Designing an antibody Fv against a Mytilus VWFC domain-containing protein

The target is a VWFC domain-containing protein from Mytilus, possibly just one domain of it.

Target sequence: MIATVILPLNPPLSLDCVYKGRVITNGTDYVSTGDCIKCRCSKGVMNCCSIGIRITSKPDDCKVVPDGPCSQKAVLIADETKPCPGGIGAVGR

Starting heavy and light chains, each numbered sequentially: VH: EVQLQQSGAELVRPGALVKLSCKASGFTITSRFMHWVKQRPEQGLEWIGRILPSIGLIIYDPKFQGKASITADTSSNTAYLQLSSLTSEDTAVYYCARRGGPPGPLGLGYWGQGTSVTVSS VL: DIQMTQSPASLSVSVGETVTITCRASENINYDLAWYQQKQGKSPQLLVYAADLLADGVPSRFSGSGSGTQYSLKINSLQSEDFGNYYCQHYDDDTPWTFGGGTKLEIK

Predicted complex (target, then binder):
């Protein structure tokens, strides 16, 4: 005796992602400069990594300045239009 | 091998002036910020200011404007802290310090042994 | 100017315990934070810079963390030599540097 049960097939939930109230389309990237992350939405799952660099060492005659919203760079204190010539350490955010 | 040797303890009267020294060895101070830090018991650490001798850049915490004068003599490889119009509030240990690295720390990695200043009466 | 609020002011714990000391900045300081240890009668020693990087020679039981305005120093498996005072500090290339008020770590 084969029991035949026809269950209504719920429509699939969206495979898009939600991040802080935003809808991110399945298969697309999302970048937040506020949180400094880049994410990819895959089938409802957000996979994120940090973007940008921060300076962790430099000579004293150099200073750190912003390089966009998520990164830093080093320039000469005496002339901020010139890059720091060397001795810079940096890591990802 | 990097060392910061500070001058000896000072016992001074209110209203006087004192000049503390910090002689560096193992590096030249010309292209290095030399920092000064005050420590009173119960008050913790207070950053006073710093000097970069190569370009004559001096930065003070506003609380020490008019109280502290930071100078350096590159020929003797020595930084100085002068304190004027001394009061009991100036009784403290004063440290000179240098940033660690390069490569490495952006915090103060090298410290002098401290100079005790006592303002009595 | 940046204000650094450090807590707790004092802490009494036993060897082997894990402790966390916190530091809150009055505005975003973007990882520009150091931690120092100072033992009685000694100069401060740098533990952590750039919020989460250990200075050379610092045991791995120390770790820094945080971002924005909230930062922490964690000491796992506290050793007898870890008792003393701890200070956080905001550093900056253009503005005055600021220490937190300190935390006295005492043996229970």
């Amino acid at each position: 005796m084969i029991a035949t049960v026809i269950l209504p097939l719920n429509p699939p939930l969206s495979l898009d992602c939600v991040y802080k109230g935003r809808v991110i389309t399945n298969g697309t990237d999302y970048v937040s400069t506020g949180d400094c992350i880049k994410c990819r939405c895959s089938k409802g799952v957000m996979n994120c990594c940090s973007i940008g660099i921060r300076i962790t060492s430099k000579p004293d005659d150099c200073k750190v300045v912003p390089d966009g919203p998520c990164s830093q760079k080093a320039v000469l204190i005496a002339d901020e239009t010139k890059p720091c010539p060397g001795g810079i350490g940096a890591v990802g955010r | 091998e990097v060392q910061l040797q500070q001058s000896g303890a000072e016992l001074v009267r209110p209203g006087a002036l004192v000049k503390l020294s910090c002689k560096a060895s193992g590096f030249t101070i010309t292209s290095r910020f030399m920092h000064w830090v005050k420590q009173r018991p119960e008050q913790g650490l207070e950053w006073i200011g710093r000097i970069l001798p190569s370009i004559g850049l001096i930065i003070y915490d506003p609380k020490f404007q008019g109280k502290a004068s930071i100078t350096a003599d590159t020929s003797s490889n020595t930084a100085y802290l002068q304190l004027s119009s001394l009061t009991s509030e100036d009784t403290a240990v004063y440290y000179c310090a240098r940033r660690g690295g390069p490569p490495g720390p952006l915090g103060l990695g090298y410290w002098g042994q401290g100079t005790s200043v006592t303002v009595s009466s | 100017d940046i204000q650094m609020t450090q807590s707790p002011a004092s802490l009494s714990v036993s060897v082997g315990e894990t402790v966390t000391i916190t530091c809150r900045a009055s505005e975003n300081i973007n990882y520009d934070l150091a931690w120092y240890q100072q033992k009685q009668g000694k100069s401060p020693q740098l533990l952590v810079y750039a919020a989460d990087l250990l200075a050379d020679g610092v045991p791995s039981r120390f770790s820094g963390s945080g971002s924005g305005t909230q930062y922490s120093l964690k000491i796992n498996s506290l050793q007898s030599e870890d008792f003393g005072n701890y200070y956080c500090q905001h550093y900056d290339d253009d503005t005055p540097w600021t220490f937190g008020g300190g935390t006295k770590l005492e043996i229970k």

Every structure here was predicted, and every binding outcome was inferred from those models rather than measured.

1. The first mutation was F to V at heavy position 33, in CDR-H1. The phenylalanine lay against target D60 and I77, and its backbone hydrogen-bonded to D60. The predicted effect was positive, and this variant became the working design. Valine gave up I77 but kept its contacts with D60, suggesting that a compact side chain fitted better beside this aspartate than an aromatic ring.

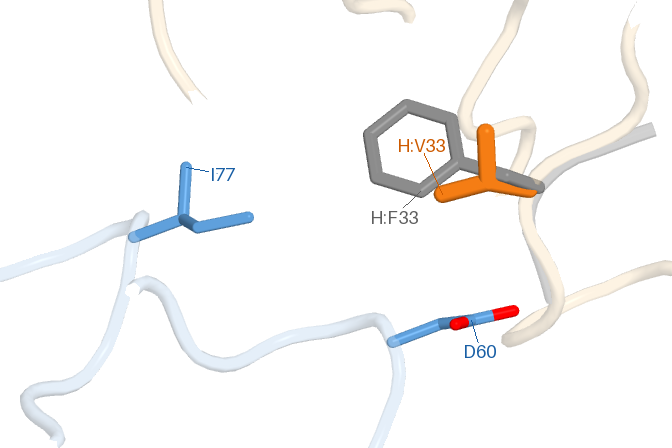
Heavy F to V at position 33 with target D60 and I77, showing the old side chain in gray, the new one in orange and the target's residues in blue. Throughout, dashed lines are the polar contacts of just the one model drawn; the text follows the consensus of the predictions, so the two can differ.

2. Light Y31, in CDR-L1, rested against target R54 and R93 and was mutated to E. Predicted binding was essentially unchanged, so tyrosine stayed. Glutamate kept the R54 contact and formed a salt bridge with R93, but light N30 lost its hydrogen bond to R93 and heavy L106 lost contact with target K58. Gains and losses may have cancelled.

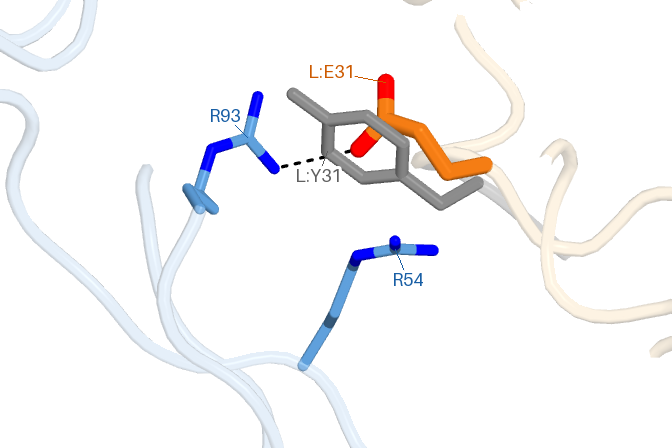
Light Y to E at position 31, with target R54 and R93.

3. Next came N to D at light position 30, where the asparagine hydrogen-bonded to target R93. The variant was predicted to bind better and became the working design. Aspartate formed a salt bridge with R93 and a hydrogen bond to target Q72. Because the two side chains are nearly the same shape, the negative charge facing the arginine was the likely benefit.

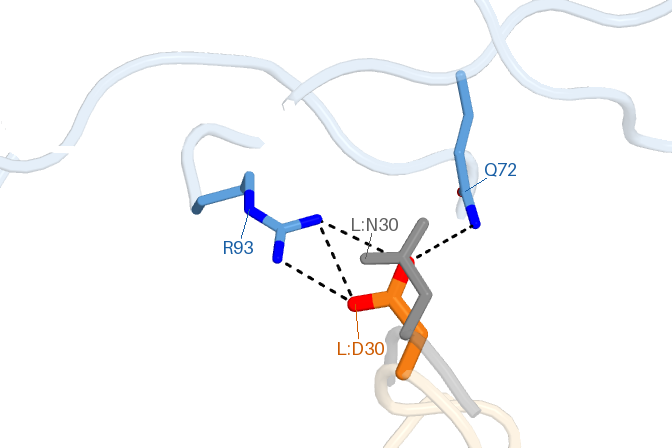
Light N to D at position 30, with target Q72 and R93.

4. In CDR-L2, light D52 formed a salt bridge with target R54 and was mutated to Y. Predicted binding stayed about level, and the working design kept aspartate. Tyrosine only grazed target R54 and V91, and the backbone hydrogen bond from light A50 to R54 disappeared. The salt bridge apparently contributed little, as can happen when water competes for charged groups.

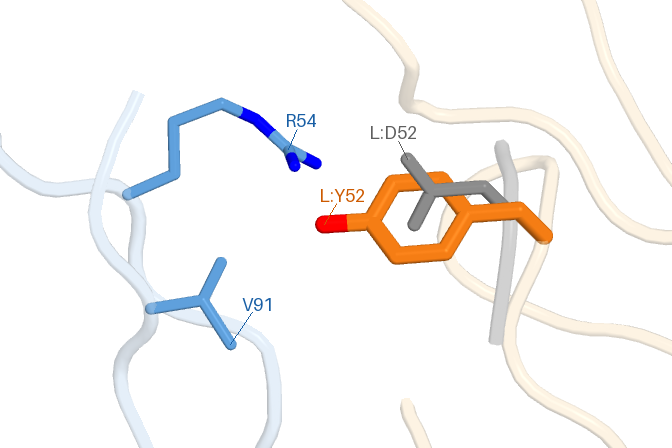
Light D to Y at position 52, with target R54 and V91.

5. The mutation D to Q at light position 30 replaced the aspartate that engaged target Q72 and R93. Its predicted effect was negative, and it was dropped. Glutamine hydrogen-bonded to the backbone of target P69, its own backbone bonded to Q72, and light D32 also reached Q72. These neutral bonds evidently did not make up for the lost charge pair with R93.

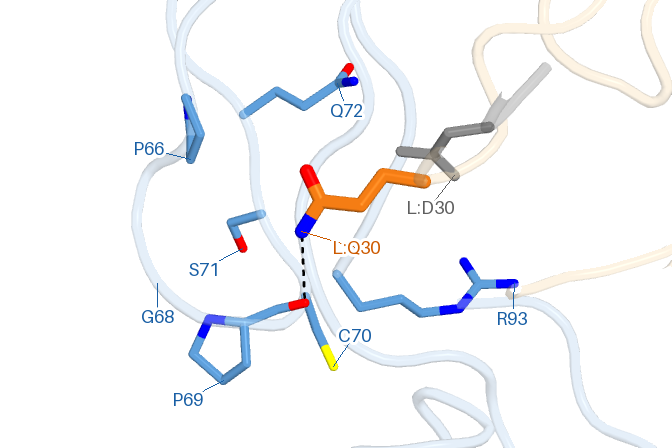
Light D to Q at position 30, with target residues including P69, Q72 and R93.

6. Heavy P103, in CDR-H3, just brushed target S57 and was mutated to R. There was no clear change in predicted binding, so proline remained. Arginine made only glancing contact with target S57, K58 and G87, and found no acidic partner. Heavy R32 lost its salt bridge with target D60 and heavy G104 its backbone hydrogen bond to S57, both without evident cost.

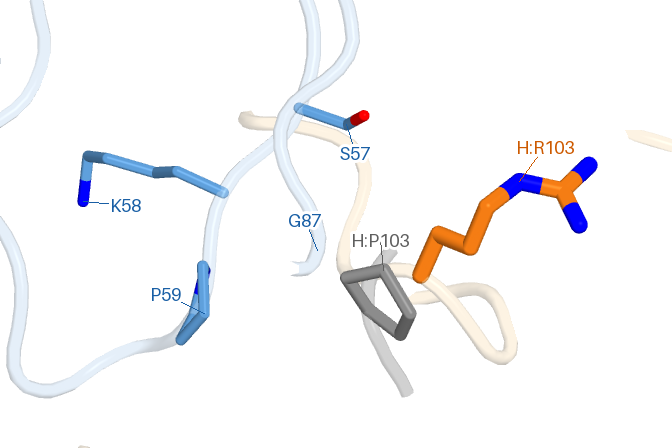
Heavy P to R at position 103, with target S57, K58, P59 and G87.

7. This trial made D to T at light position 93, in CDR-L3. The aspartate formed a salt bridge with target K58, lay against target K63 and hydrogen-bonded to the backbone of target V64. The variant was predicted to bind worse and was set aside. Threonine kept only the K63 contact, and heavy G104 lost its bond to target S57. A carboxylate probably suited this site because it could both pair with a lysine and accept a backbone hydrogen bond.

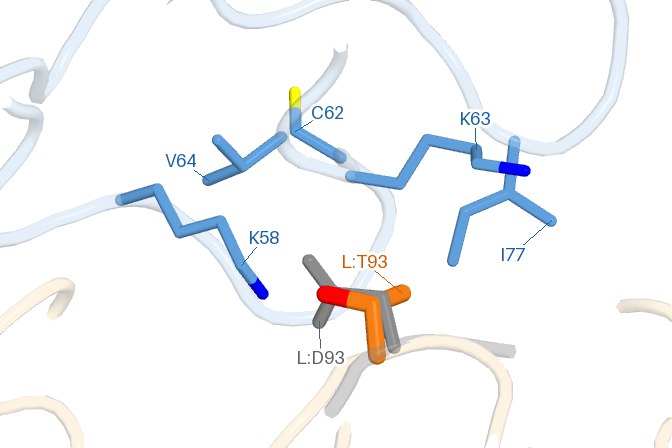
Light D to T at position 93, with target residues including K58, K63 and V64.

8. Heavy L106, in CDR-H3, lay along target T56, S57 and K58 and was mutated to M. Predicted binding improved, and methionine entered the working design. It touched the same residues, while heavy G104 lost its bond to S57, so the contacts did not explain the gain. The flexible, unbranched side chain may simply have followed the surface more closely.

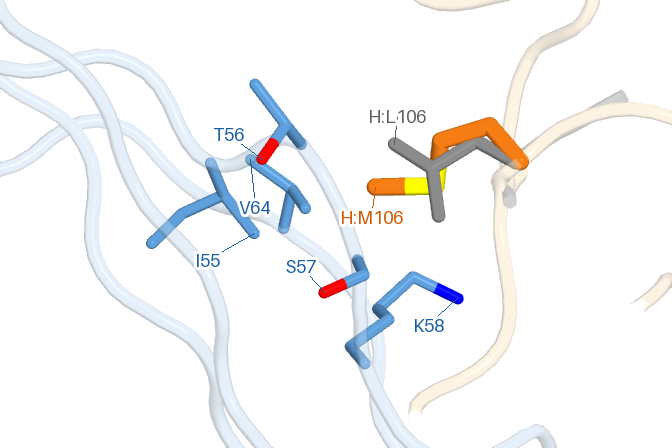
Heavy L to M at position 106, with target residues including T56, S57 and K58.

9. Light D30, still paired with target R93, was mutated to L. Predicted binding was reduced, and aspartate was retained. Leucine settled against target C70 in a shifted pose, where light D52 paired with R93, light D32 bonded to target Q72, and light D94 came close to the like-charged target E80. That repulsion may have contributed, but the common thread with asparagine and glutamine was the missing charge at position 30.

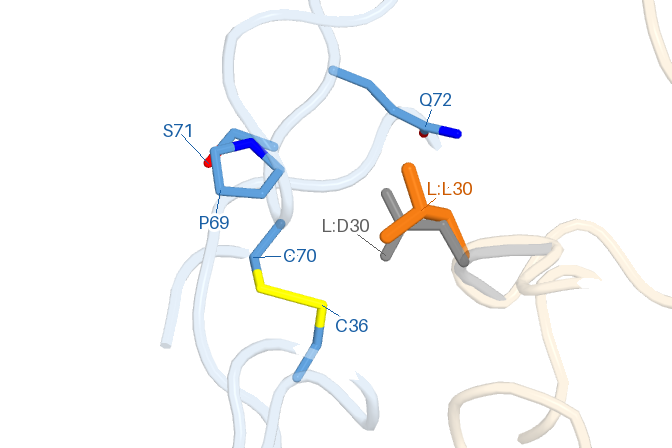
Light D to L at position 30, with the old binder laid onto the new pose and target residues including P69, C70 and Q72.

10. The next mutation was R to A at heavy position 99, in CDR-H3. The arginine formed a salt bridge with target D60 and hydrogen-bonded to the backbone of target K58, despite that lysine's nearby positive charge. The predicted effect was strongly negative, and the mutation was rejected. The complex could not be modelled with confidence, so no new contacts could be assigned. Arginine had probably anchored the binder to this target loop.

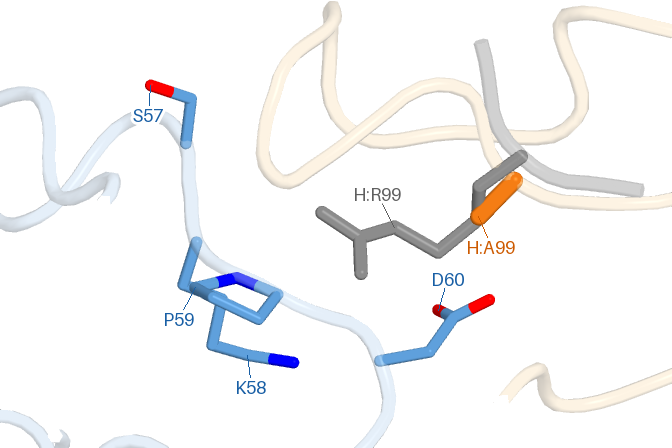
Heavy R to A at position 99, with the variant laid onto the earlier design's pose and target S57, K58, P59 and D60.

11. Light D52, the salt-bridge partner of target R54, was mutated to T. Predicted binding hardly moved, and the working design stood. Threonine only skimmed R54, while heavy P103 gained contact with target G87. With both a large and a small neutral residue tolerated, the charge at position 52 appeared dispensable.

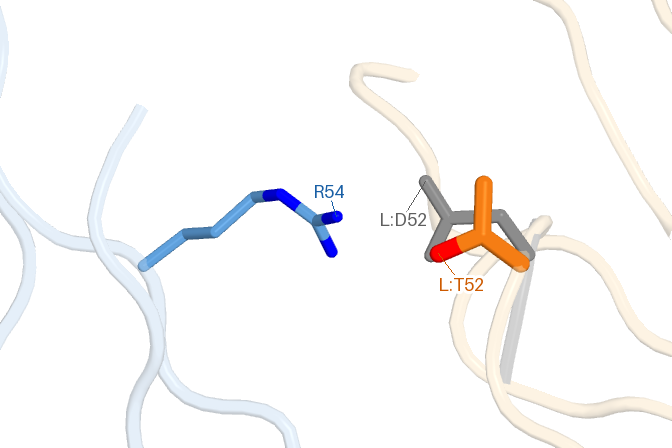
Light D to T at position 52, with target R54.

12. In CDR-H2, heavy I55 sat against target I77 and was mutated to L. The predicted effect was neutral, so isoleucine was kept. Leucine touched both I77 and target A78, and either isomer seemed adequate for this nonpolar patch.

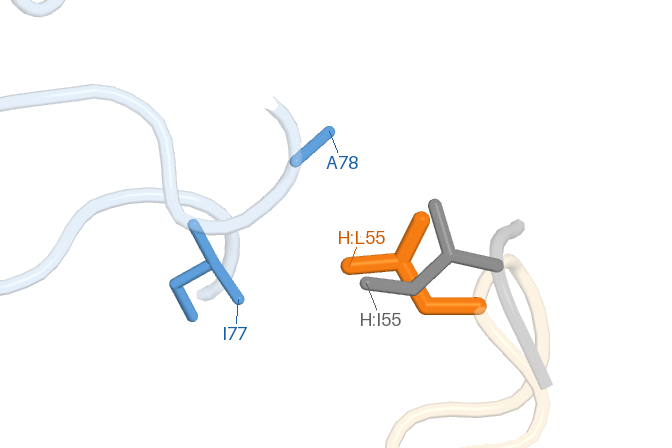
Heavy I to L at position 55, with target I77 and A78.

13. The mutation S to K at heavy position 31, in CDR-H1, replaced a serine at the fringe of target D60 and D61. The variant was predicted to bind about as well and was not carried forward. Lysine stayed equally peripheral, though heavy P103 gained contact with target G87. The added charge formed no salt bridge, which probably explained its lack of benefit.

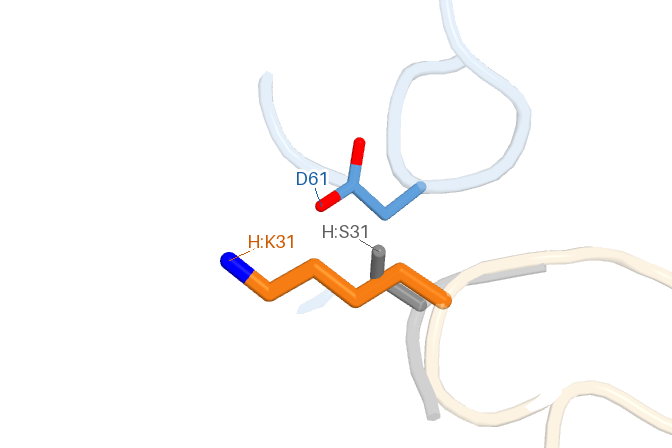
Heavy S to K at position 31, with target D61.

14. Heavy R99, which held target D60 and the backbone of target K58, was mutated to W. The variant was predicted to bind far worse and was discarded. Tryptophan scarcely reached either residue, and light D93 lost its salt bridge with K58. New contacts from heavy R32 to D60, heavy P102 to K58 and the light D30 backbone to target Q72 did not compensate. Taken with alanine, this suggested that the site needed arginine's charge and hydrogen bonding, which bulk could not replace.

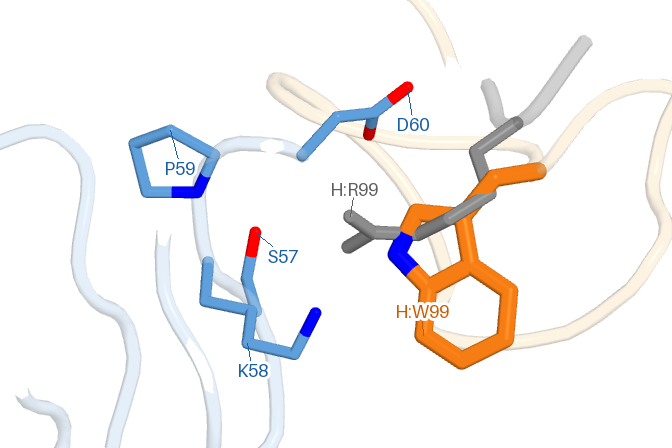
Heavy R to W at position 99, with target S57, K58, P59 and D60.

15. Light A50, in CDR-L2, touched target T56 and hydrogen-bonded through its backbone to target R54. It was mutated to I. Predicted binding fell, and alanine stayed. Isoleucine pressed against R54 and T56, but the backbone bond was lost, as was the contact between light Y49 and T56. The branched side chain probably crowded a closely fitted site.

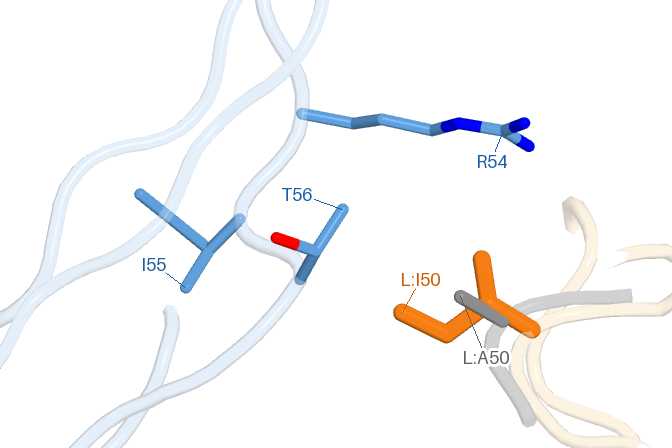
Light A to I at position 50, with target R54, I55 and T56.

16. In CDR-L3, light D94 formed a salt bridge with target K63 and was mutated to N. The predicted effect was negative, leaving the working design as it was. Asparagine still hydrogen-bonded to K63, so the loss of charge was the likely cause, mirroring trial 3.

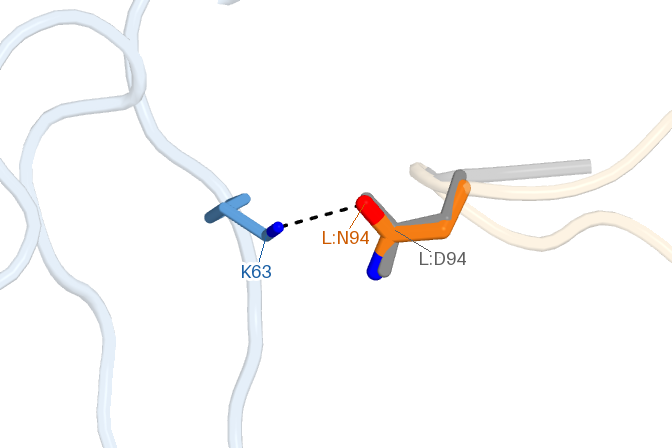
Light D to N at position 94, with target K63.

The best design carried F to V at heavy position 33, L to M at heavy position 106 and N to D at light position 30. It was predicted to bind far better than the starting design, with moderate confidence in the modelled interface.

Final sequences: VH: EVQLQQSGAELVRPGALVKLSCKASGFTITSRVMHWVKQRPEQGLEWIGRILPSIGLIIYDPKFQGKASITADTSSNTAYLQLSSLTSEDTAVYYCARRGGPPGPMGLGYWGQGTSVTVSS VL: DIQMTQSPASLSVSVGETVTITCRASENIDYDLAWYQQKQGKSPQLLVYAADLLADGVPSRFSGSGSGTQYSLKINSLQSEDFGNYYCQHYDDDTPWTFGGGTKLEIK

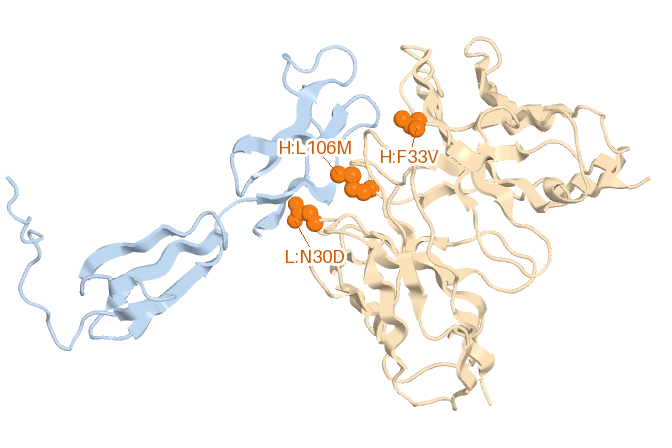
The final complex, with the target in pale blue, the binder in pale orange and the side chains that differ from the start as orange spheres.

Against this target, the predictions favored well-placed charges above all. Heavy R99, holding target D60 and the K58 backbone, was the most sensitive position tested. Aspartate was preferred at light positions 30, 93 and 94, facing target R93, K58 and K63 respectively. Around these charges, the models favored a compact valine at heavy 33, a flexible methionine at heavy 106 along target T56 to K58, and a small alanine at light 50. Either isoleucine or leucine served at heavy 55, beside target I77.

The predictions argued against replacing heavy R99 with a nonpolar residue, neutralizing those light-chain aspartates or adding bulk at light 50. Other charges mattered less: light 52 tolerated neutral residues, while a new charge at light 31, heavy 31 or heavy 103 brought no predicted gain.